Sequence changes in a nanobody designed against a DUF1236 domain-containing protein

Target, a DUF1236 domain-containing protein from Hyphomicrobiales (possibly a single domain of it): MIVESDVEPATVDFDINVGVAVPETVTLHPLPPRIIELVPAYRNYVYFILADGRIVIVEPSSHKVVYIIA

Starting nanobody (VHH): QVQLQESGGGLVQPGGSLRLSCAASGSSLSNSITGWYRQVPGKERELVATIFARGHEIFADSARGRFTISRGNAKNTVYLQMNNLKPEDTAVYYCWSLSIRNLDDDTWGQGTQVTVSS

Predicted structure:
């Protein structure tokens, strides 16, 4: 079976801003290859997607938001 | 299934302008990441510009300041406005799109030739 690479949008009850720590309840995913091509500085980072379509990039070591793509 | 059709390519003199269009059918670009790559024969594809679902834009260094990208949601079309064109911009320009629900499954157009020469 081929696993879909879909990522369900997260619903969060905290403000999303650069520097905010992401709770452990939010599932974080490795960046897909196409997105790494777009933002290569973040190639080893993780992400989640908000229900409104924003892509939130998170530093794995600190679990803090470092970049938000709207 | 999304289908992409590029248009607007052609021959232009150095310093000139062209506007490329990428019209989508089968799905809306309003929930997609859409952009442009270009390729010179024998070289790897090069990122040119990208527009994200909420309008965030990314440009390659070679395009920054000269090119702009926009999306007309009513026409389901993404545009690349290319100004101050240089011979180095000569390439086949490809439109591509990704749904935000599946960032591993992109769709590509067939390409449109841009030639910049005197």
């Amino acid at each position: 079976m081929i696993v879909e690479s879909d990522v369900e949008p997260a619903t969060v009850d905290f403000d999303i801003n650069v520097g905010v720590a992401v709770p452990e309840t939010v599932t974080l995913h490795p960046l897909p290859p196409r997105i790494i091509e777009l933002v290569p500085a973040y190639r080893n980072y993780v992400y989640f997607i908000l229900a409104d379509g924003r892509i939130v990039i998170v530093e794995p070591s600190s679990h803090k938001v470092v970049y938000i793509i709207a | 299934q999304v289908q992409l059709q590029e248009s607007g390519g052609g021959l232009v003199q150095p310093g000139g302008s062209l506007r490329l269009s990428c019209a989508a059918s089968g799905s809306s670009l309003s929930n997609s990441i859409t952009g442009w790559y270009r390729q010179v024969p024998g070289k790897e594809r090069e990122l040119v510009a990208t527009i994200f679902a909420r309008g965030h834009e990314i440009f390659a260094d070679s395009a920054r300041g000269r090119f702009t990208i926009s999306r007309g949601n009513a026409k389901n079309t993404v545009y690349l406005q290319m100004n101050n064109l240089k011979p180095e911009d000569t390439a086949v320009y490809y439109c591509w799109s990704l749904s935000i629900r599946n960032l591993d499954d992109d769709t590509w157009g067939q390409g449109t030739q841009v030639t910049v020469s005197s």

The site on the target included a helical stretch bearing Pro33, Arg34, Ile35, Glu37 and Leu38, strand residues such as Tyr47, Ile49, Ile55, Tyr67 and Ile69, an acidic loop running from Glu4 to Pro9, and the terminal Ala70. In the starting model, the nanobody's CDR2 lay against target Leu38, Ile55, Ile69 and Ala70, its CDR3 reached from the helix to the acidic loop, and several framework residues met the helix. Both chains are numbered sequentially, without an antibody numbering scheme.

Every structure, gain, loss and tie described here was computed, and none was measured. All changes were made in the nanobody, and each variant was compared with the parent sequence, meaning the best design up to that point.

The variant N102E, in CDR3, scored about level with the parent sequence and was not kept. Nanobody Asn102 had only grazed target Ser5 and Asp6. The longer glutamate rested against Ser5 but also brought a negative charge near Asp6, so the added contact may have been offset by repulsion.

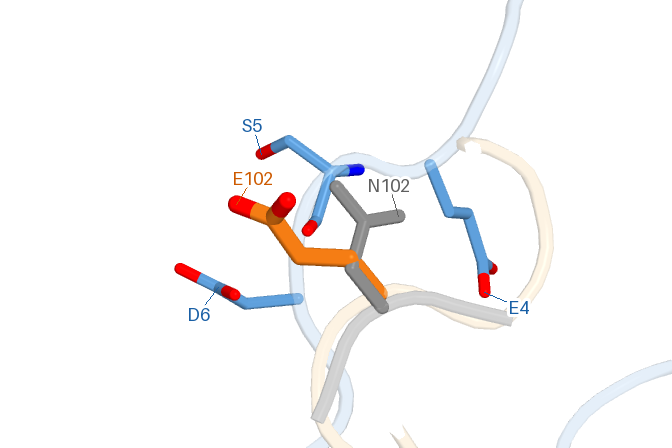
N102E beside target Glu4, Ser5 and Asp6, with the old side chain in gray, the new one in orange and target residues in blue. Dashes in these pictures mark polar contacts in a single prediction; the text goes by what most predictions agree on, which may be fewer bonds.

A53P, in CDR2, also left the score essentially unchanged, and the parent sequence stayed in place. Alanine and proline both made only slight contact with target Ala70. The proline ring, which restricts the backbone, appeared to be tolerated but reached no new surface.

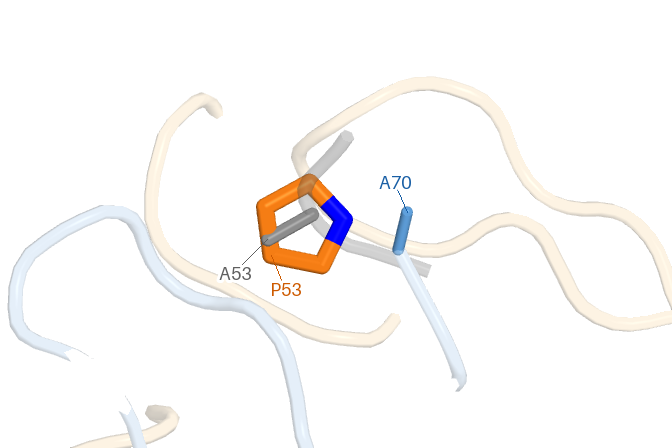
A53P shown with target Ala70.

I100R, in CDR3, scored below the parent sequence and was dropped. Nanobody Ile100 had sat lightly against target Ile49 and Gly53. The arginine variant could not be placed on the target with confidence, so its contacts could not be read. A long, charged side chain may have been a poor match for this largely nonpolar spot.

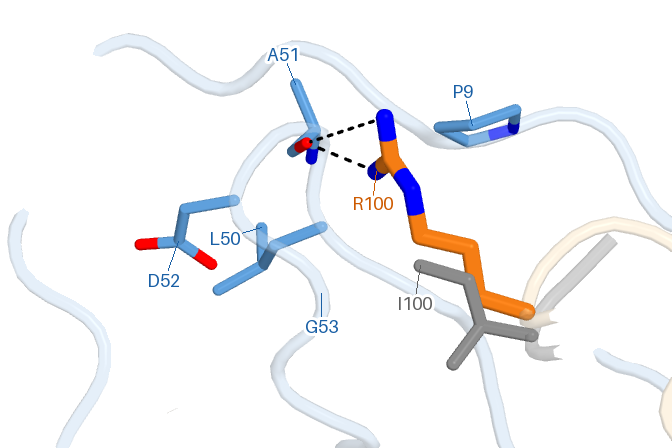
I100R with target Pro9, Leu50, Ala51, Asp52 and Gly53.

With F52W, in CDR2, the score was about the same, and phenylalanine was retained. Both aromatic rings lay against the hydrophobic patch formed by target Leu38, Ile55 and Ile69. The larger tryptophan found no additional partner, while nanobody Thr50 lost its contact with Leu38. The patch seemed to accept either ring without rewarding the extra bulk.

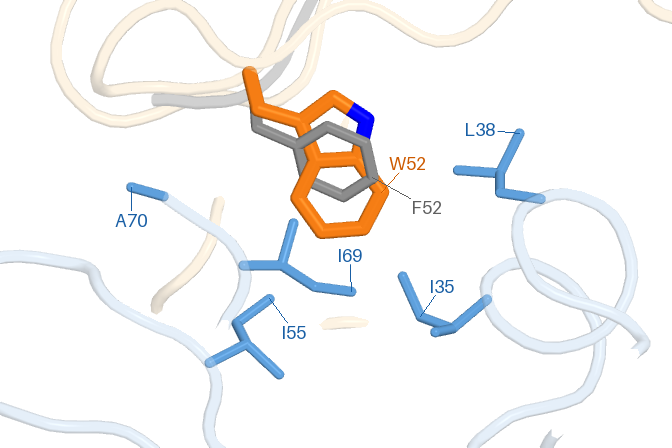
F52W among target Ile35, Leu38, Ile55, Ile69 and Ala70.

A53V scored above the parent sequence and was carried forward. Where alanine had merely brushed target Ala70, valine settled against target Gly53. Glycine has no side chain and leaves its backbone open to a neighbor, and the branched valine plausibly covered that surface in a way that neither alanine nor proline had.

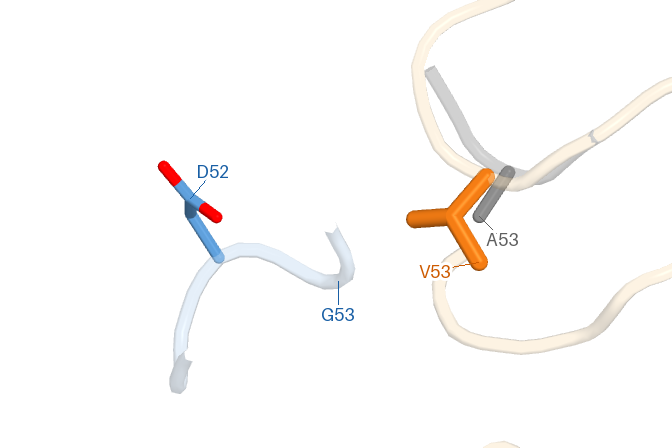
A53V next to target Asp52 and Gly53.

The CDR3 variant L98I+I100V+D104Y scored on a par with the parent sequence, now carrying Val53, and was not adopted. Nanobody Leu98 had leaned on target Arg34, whereas isoleucine held no consistent contact. Ile100, which in this parent sat firmly against target Ile49 and Gly53, gave way to a valine that hardly reached them. Tyr104, in contrast, lay against target Glu4, Pro32 and Pro33, where aspartate had made only glancing contacts.

Elsewhere, nanobody Arg101 gained a hydrogen bond to the backbone of target Val7 and a contact with Pro9, while nanobody Phe52 and Leu103 drew away from target Ile55 and Ile49, respectively. Gains and losses may have cancelled, but this variant alone could not separate them.

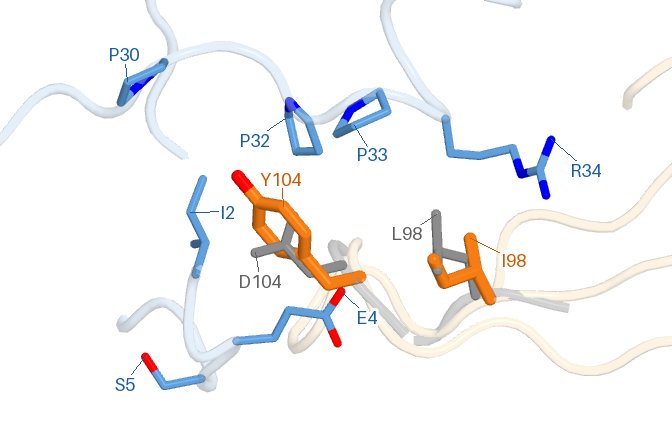
D104Y and L98I with target Ile2, Glu4, Ser5, Pro30, Pro32, Pro33 and Arg34.

D106E, in CDR3, made no appreciable difference to the score and was set aside. Aspartate and glutamate each formed a salt bridge with target Arg34, suggesting that the pairing tolerated either length of acidic side chain. Nanobody His56 also gained a hydrogen bond to target Tyr67, with no evident benefit.

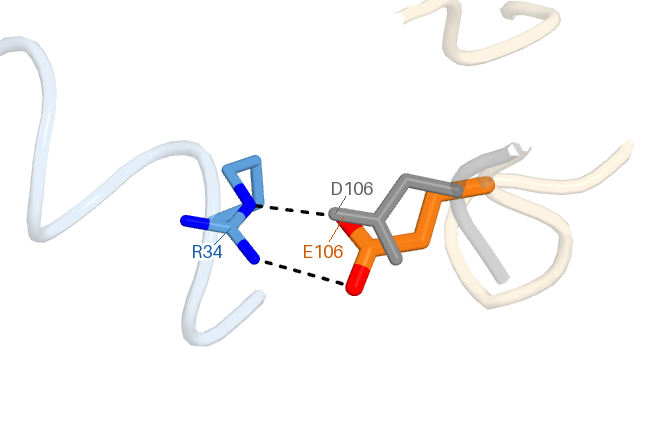
D106E and target Arg34, with the old binder laid onto the new pose.

On its own, D104Y scored above the parent sequence and replaced it. Nanobody Asp104 had skimmed target Ser5, Pro32 and Pro33, whereas tyrosine again lay against Glu4 and both prolines. Aromatic rings stack well on proline rings, and the change also removed a negative charge near the acidic loop; either could have contributed. Nanobody His56 gained its hydrogen bond to target Tyr67, and nanobody Leu103 lost contact with target Ile49.

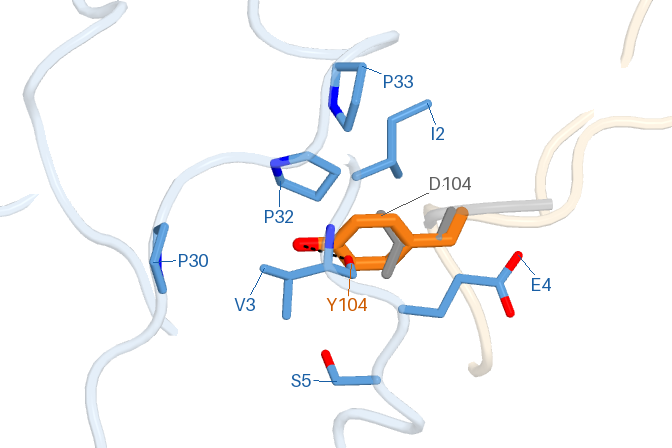
D104Y with target Ile2, Val3, Glu4, Ser5, Pro30, Pro32 and Pro33.

I100V alone scored below the parent sequence, which now included Tyr104, and was rejected. One carbon shorter than isoleucine, valine scarcely reached target Ile49 and Gly53, and nanobody Phe52 lost target Ile55. New hydrogen bonds from nanobody Arg101 to the backbone of target Val7, and a contact between nanobody Tyr37 and target Glu37, evidently did not compensate. In this setting the shorter side chain probably left the nonpolar surface poorly covered, which may also help explain the tie for L98I+I100V+D104Y.

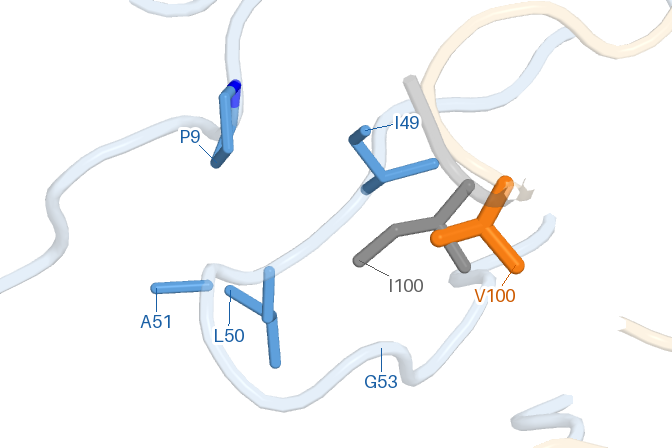
I100V with target Pro9, Ile49, Leu50, Ala51 and Gly53.

G55Y+R101H+Y104V scored far below the parent sequence and was discarded. In CDR2, Gly55 had formed a backbone hydrogen bond with target Ala70, a residue that tyrosine only grazed. In CDR3, His101 kept the arginine's contact with target Pro9 but lost its salt bridge with Glu8, and Val104 made only faint contact with target Glu4, Ser5 and Pro32. The contacts of nanobody His56 with target Tyr67 and of nanobody Leu103 with target Pro32 also disappeared. With several parts of the interface weakened at once, the drop could not be assigned to one change.

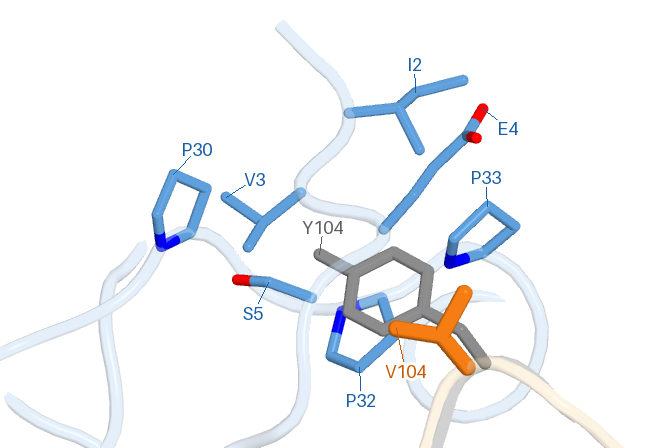
Y104V with target Ile2, Val3, Glu4, Ser5, Pro30, Pro32 and Pro33.

Y104N scored below the parent sequence, so tyrosine stayed. Asparagine, like the original aspartate, only skimmed target Ser5, Pro32 and Pro33, and the salt bridge between nanobody Arg101 and target Glu8 was lost. Because asparagine is uncharged, the result suggested that tyrosine's advantage lay in covering the prolines and was not simply the removal of a negative charge.

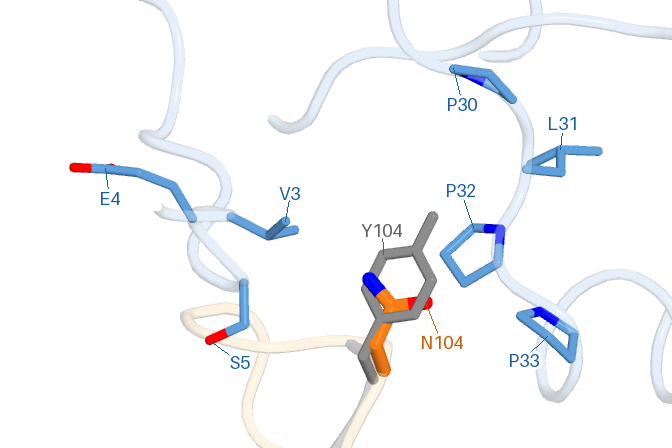
Y104N with target Val3, Glu4, Ser5, Pro30, Leu31, Pro32 and Pro33.

The CDR3 combination I100V+D105N+D106E scored above the parent sequence, and all three changes were carried forward. This time Val100 rested on target Ile55, in place of the isoleucine's contacts with Ile49 and Gly53. Neither aspartate nor asparagine at nanobody position 105 engaged the target consistently. Glu106 kept the salt bridge with target Arg34 and also lay along that residue. Nanobody His56 and Arg101 gained backbone hydrogen bonds with target Ala70 and Val7, respectively, and nanobody Tyr37 met target Glu37, while nanobody Trp96 lost target Leu38.

I100V alone had lowered the score, D106E had been neutral in an earlier parent, and D105N was never tested separately. The gain therefore belonged to the combination, perhaps through a repositioning of the loop that gave valine a different partner.

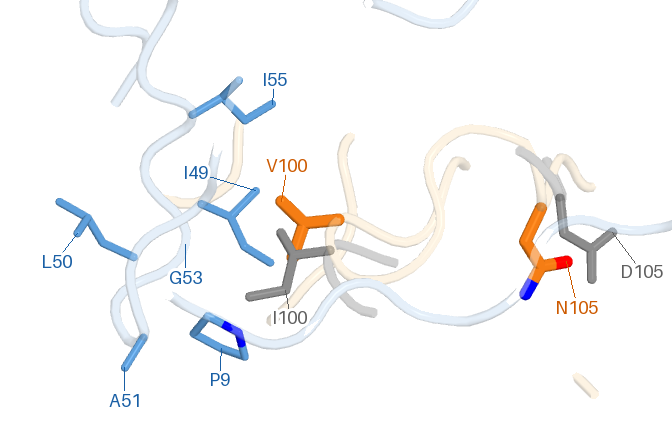
I100V and D105N with target Pro9, Ile49, Leu50, Ala51, Gly53 and Ile55.

Y104K scored below the updated parent sequence and was not kept. Lysine retained the contact with target Pro32 but not those with Glu4 and Pro33, and it formed no salt bridge despite the nearby acidic loop. Also lost were the hydrogen bond from nanobody Asn102 to the backbone of target Glu4, the backbone bond from nanobody His56 to target Ala70, and the contact of nanobody Val100 with target Ile55. A flexible, charged chain seemed a poor substitute for a flat ring here.

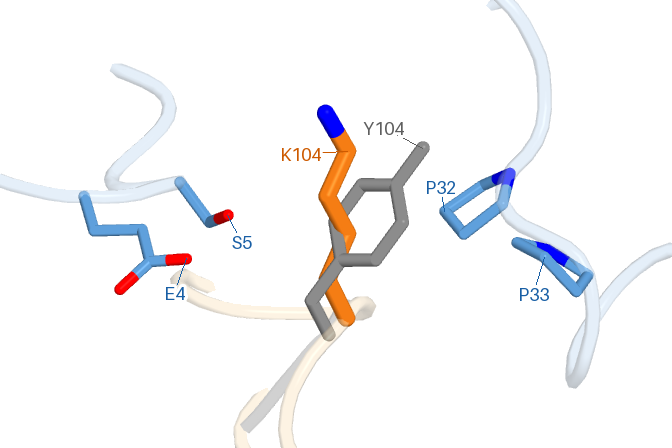
Y104K with target Glu4, Ser5, Pro32 and Pro33.

S99P, in CDR3, scored above the parent sequence and was adopted. Neither serine nor proline had a lasting contact with the target, but the neighboring residues shifted: nanobody Val100 gained target Gly53, and nanobody Arg101 moved from target Pro9 to Ile49. The effect was presumably indirect, with proline holding the loop in a shape that suited the site.

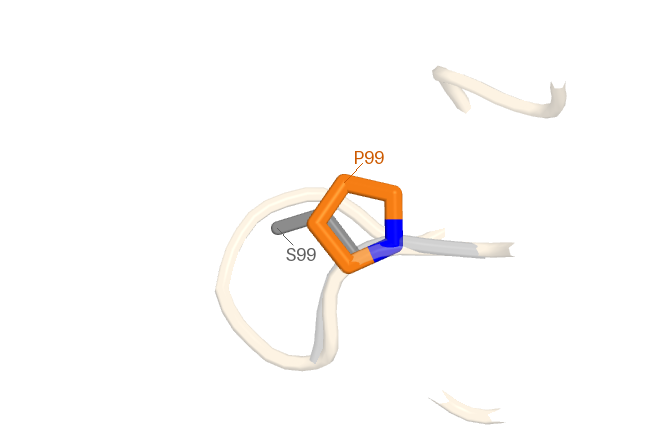
S99P, with no target residue close enough to be drawn.

V53Q scored far below the parent sequence, now containing Pro99, and valine was retained. Glutamine kept the contact with target Gly53, hydrogen-bonded to its backbone and also reached Ala70. Nanobody Arg101 regained target Pro9, while nanobody Phe52 lost target Ile55. These contacts did not readily explain so large a drop, although the cost of enclosing a polar amide and a disturbed seating of Phe52 were possible contributors.

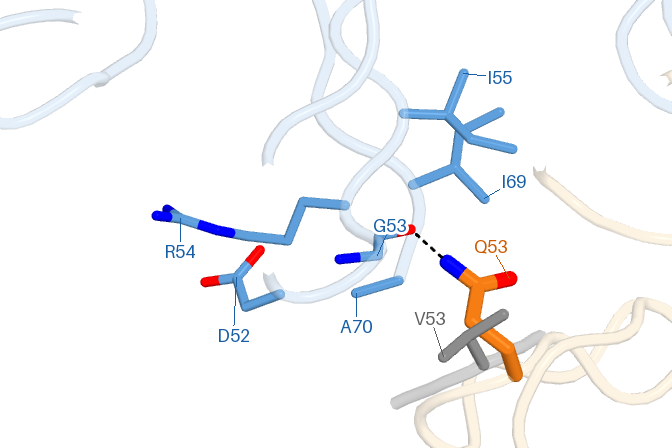
V53Q with target Asp52, Gly53, Arg54, Ile55, Ile69 and Ala70.

For T50M, in CDR2, the score fell below that of the parent sequence, and the change was dropped. Threonine and methionine both touched target Leu38, and nanobody Phe52, Val100 and Leu103 picked up contacts with target Ala70, Ile49 and Ile55, respectively. However, framework Tyr37 lost its hydrogen bonds to target Arg34 and Glu37, along with its close fit against Glu37. The longer methionine may have shifted the nanobody against the helix, trading these polar contacts for less useful nonpolar ones.

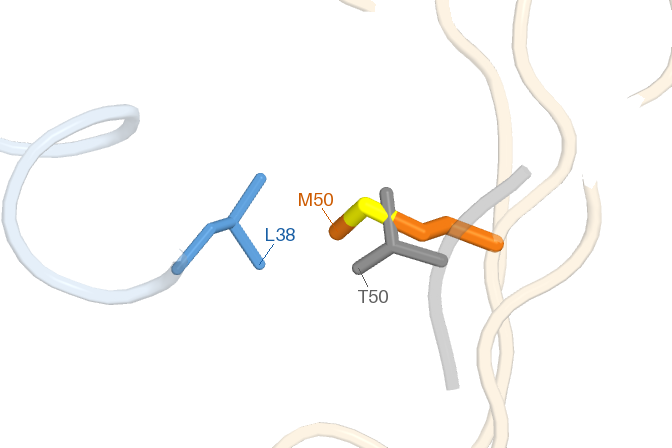
T50M beside target Leu38.

I33V+R54T+Y104F scored far below the parent sequence and was not carried forward. In CDR1, Ile33 had lightly touched target Ile35 and Ile55, and valine grazed only Ile55. In CDR2, threonine relieved the proximity of positive charges between nanobody Arg54 and target Arg54, but gave up the contact with target Asp52 and the backbone hydrogen bond with Ala70. Phe104 preserved the tyrosine's contacts with target Glu4, Pro32 and Pro33. Nanobody Tyr37 loosened against target Glu37, and nanobody His56 lost its hydrogen bond to target Tyr67. The contacts pointed toward CDR2, but none of the three changes was tested alone.

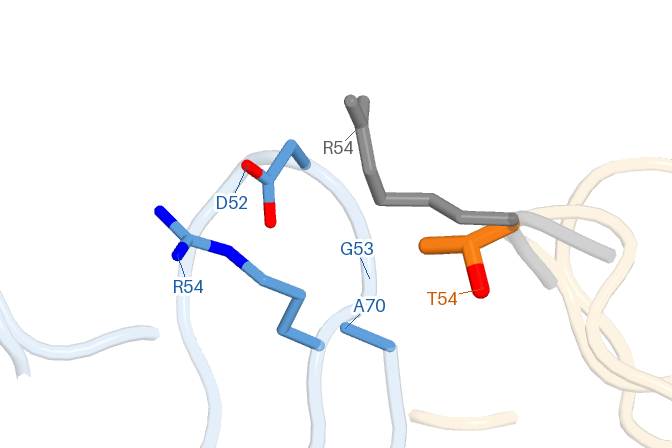
R54T with target Asp52, Gly53, Arg54 and Ala70.

The best design overall carried A53V+S99P+I100V+D104Y+D105N+D106E. It scored far above the starting nanobody, and its interface was predicted with confidence.

Final nanobody: QVQLQESGGGLVQPGGSLRLSCAASGSSLSNSITGWYRQVPGKERELVATIFVRGHEIFADSARGRFTISRGNAKNTVYLQMNNLKPEDTAVYYCWSLPVRNLYNETWGQGTQVTVSS

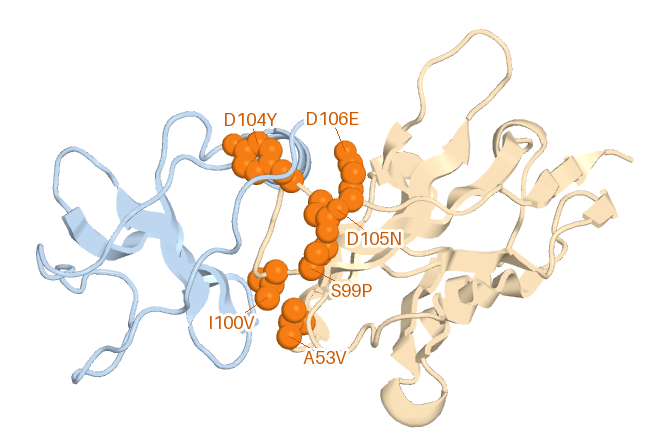
The final complex, with the target in pale blue, the nanobody in pale orange and the side chains that differ from the start as orange spheres.

Taken together, the predictions favored a binder that covered this target's nonpolar surfaces with well-fitted side chains while preserving the polar contacts around them. In CDR2, this meant an aromatic ring at position 52 over target Ile55 and Ile69, a compact, branched hydrophobic residue at 53 against target Gly53, and threonine over methionine at 50, beside target Leu38. Nanobody Arg54 and His56 held the region around target Tyr67 and Ala70. At the helix, the favored arrangement kept framework Tyr37 hydrogen-bonded to target Arg34 and Glu37, with nanobody Trp96, Leu98 and Trp108 against Arg34 and an acidic residue at 106 to pair with it.

In CDR3, the predictions favored tyrosine at 104 over target Pro32 and Pro33, proline at 99, and an aliphatic residue at 100, where the choice between isoleucine and valine depended on the rest of the loop. Nanobody Leu103 stayed against target Pro32, Ile35 and Tyr47, and nanobody Arg101 paired with target Glu8. The predictions disfavored arginine at 100, glutamine at 53, and small polar residues or lysine at 104, as well as combinations that gave up backbone hydrogen bonds between CDR2 and target Ala70. Added contacts did not reliably raise the score, particularly when established ones were lost in exchange.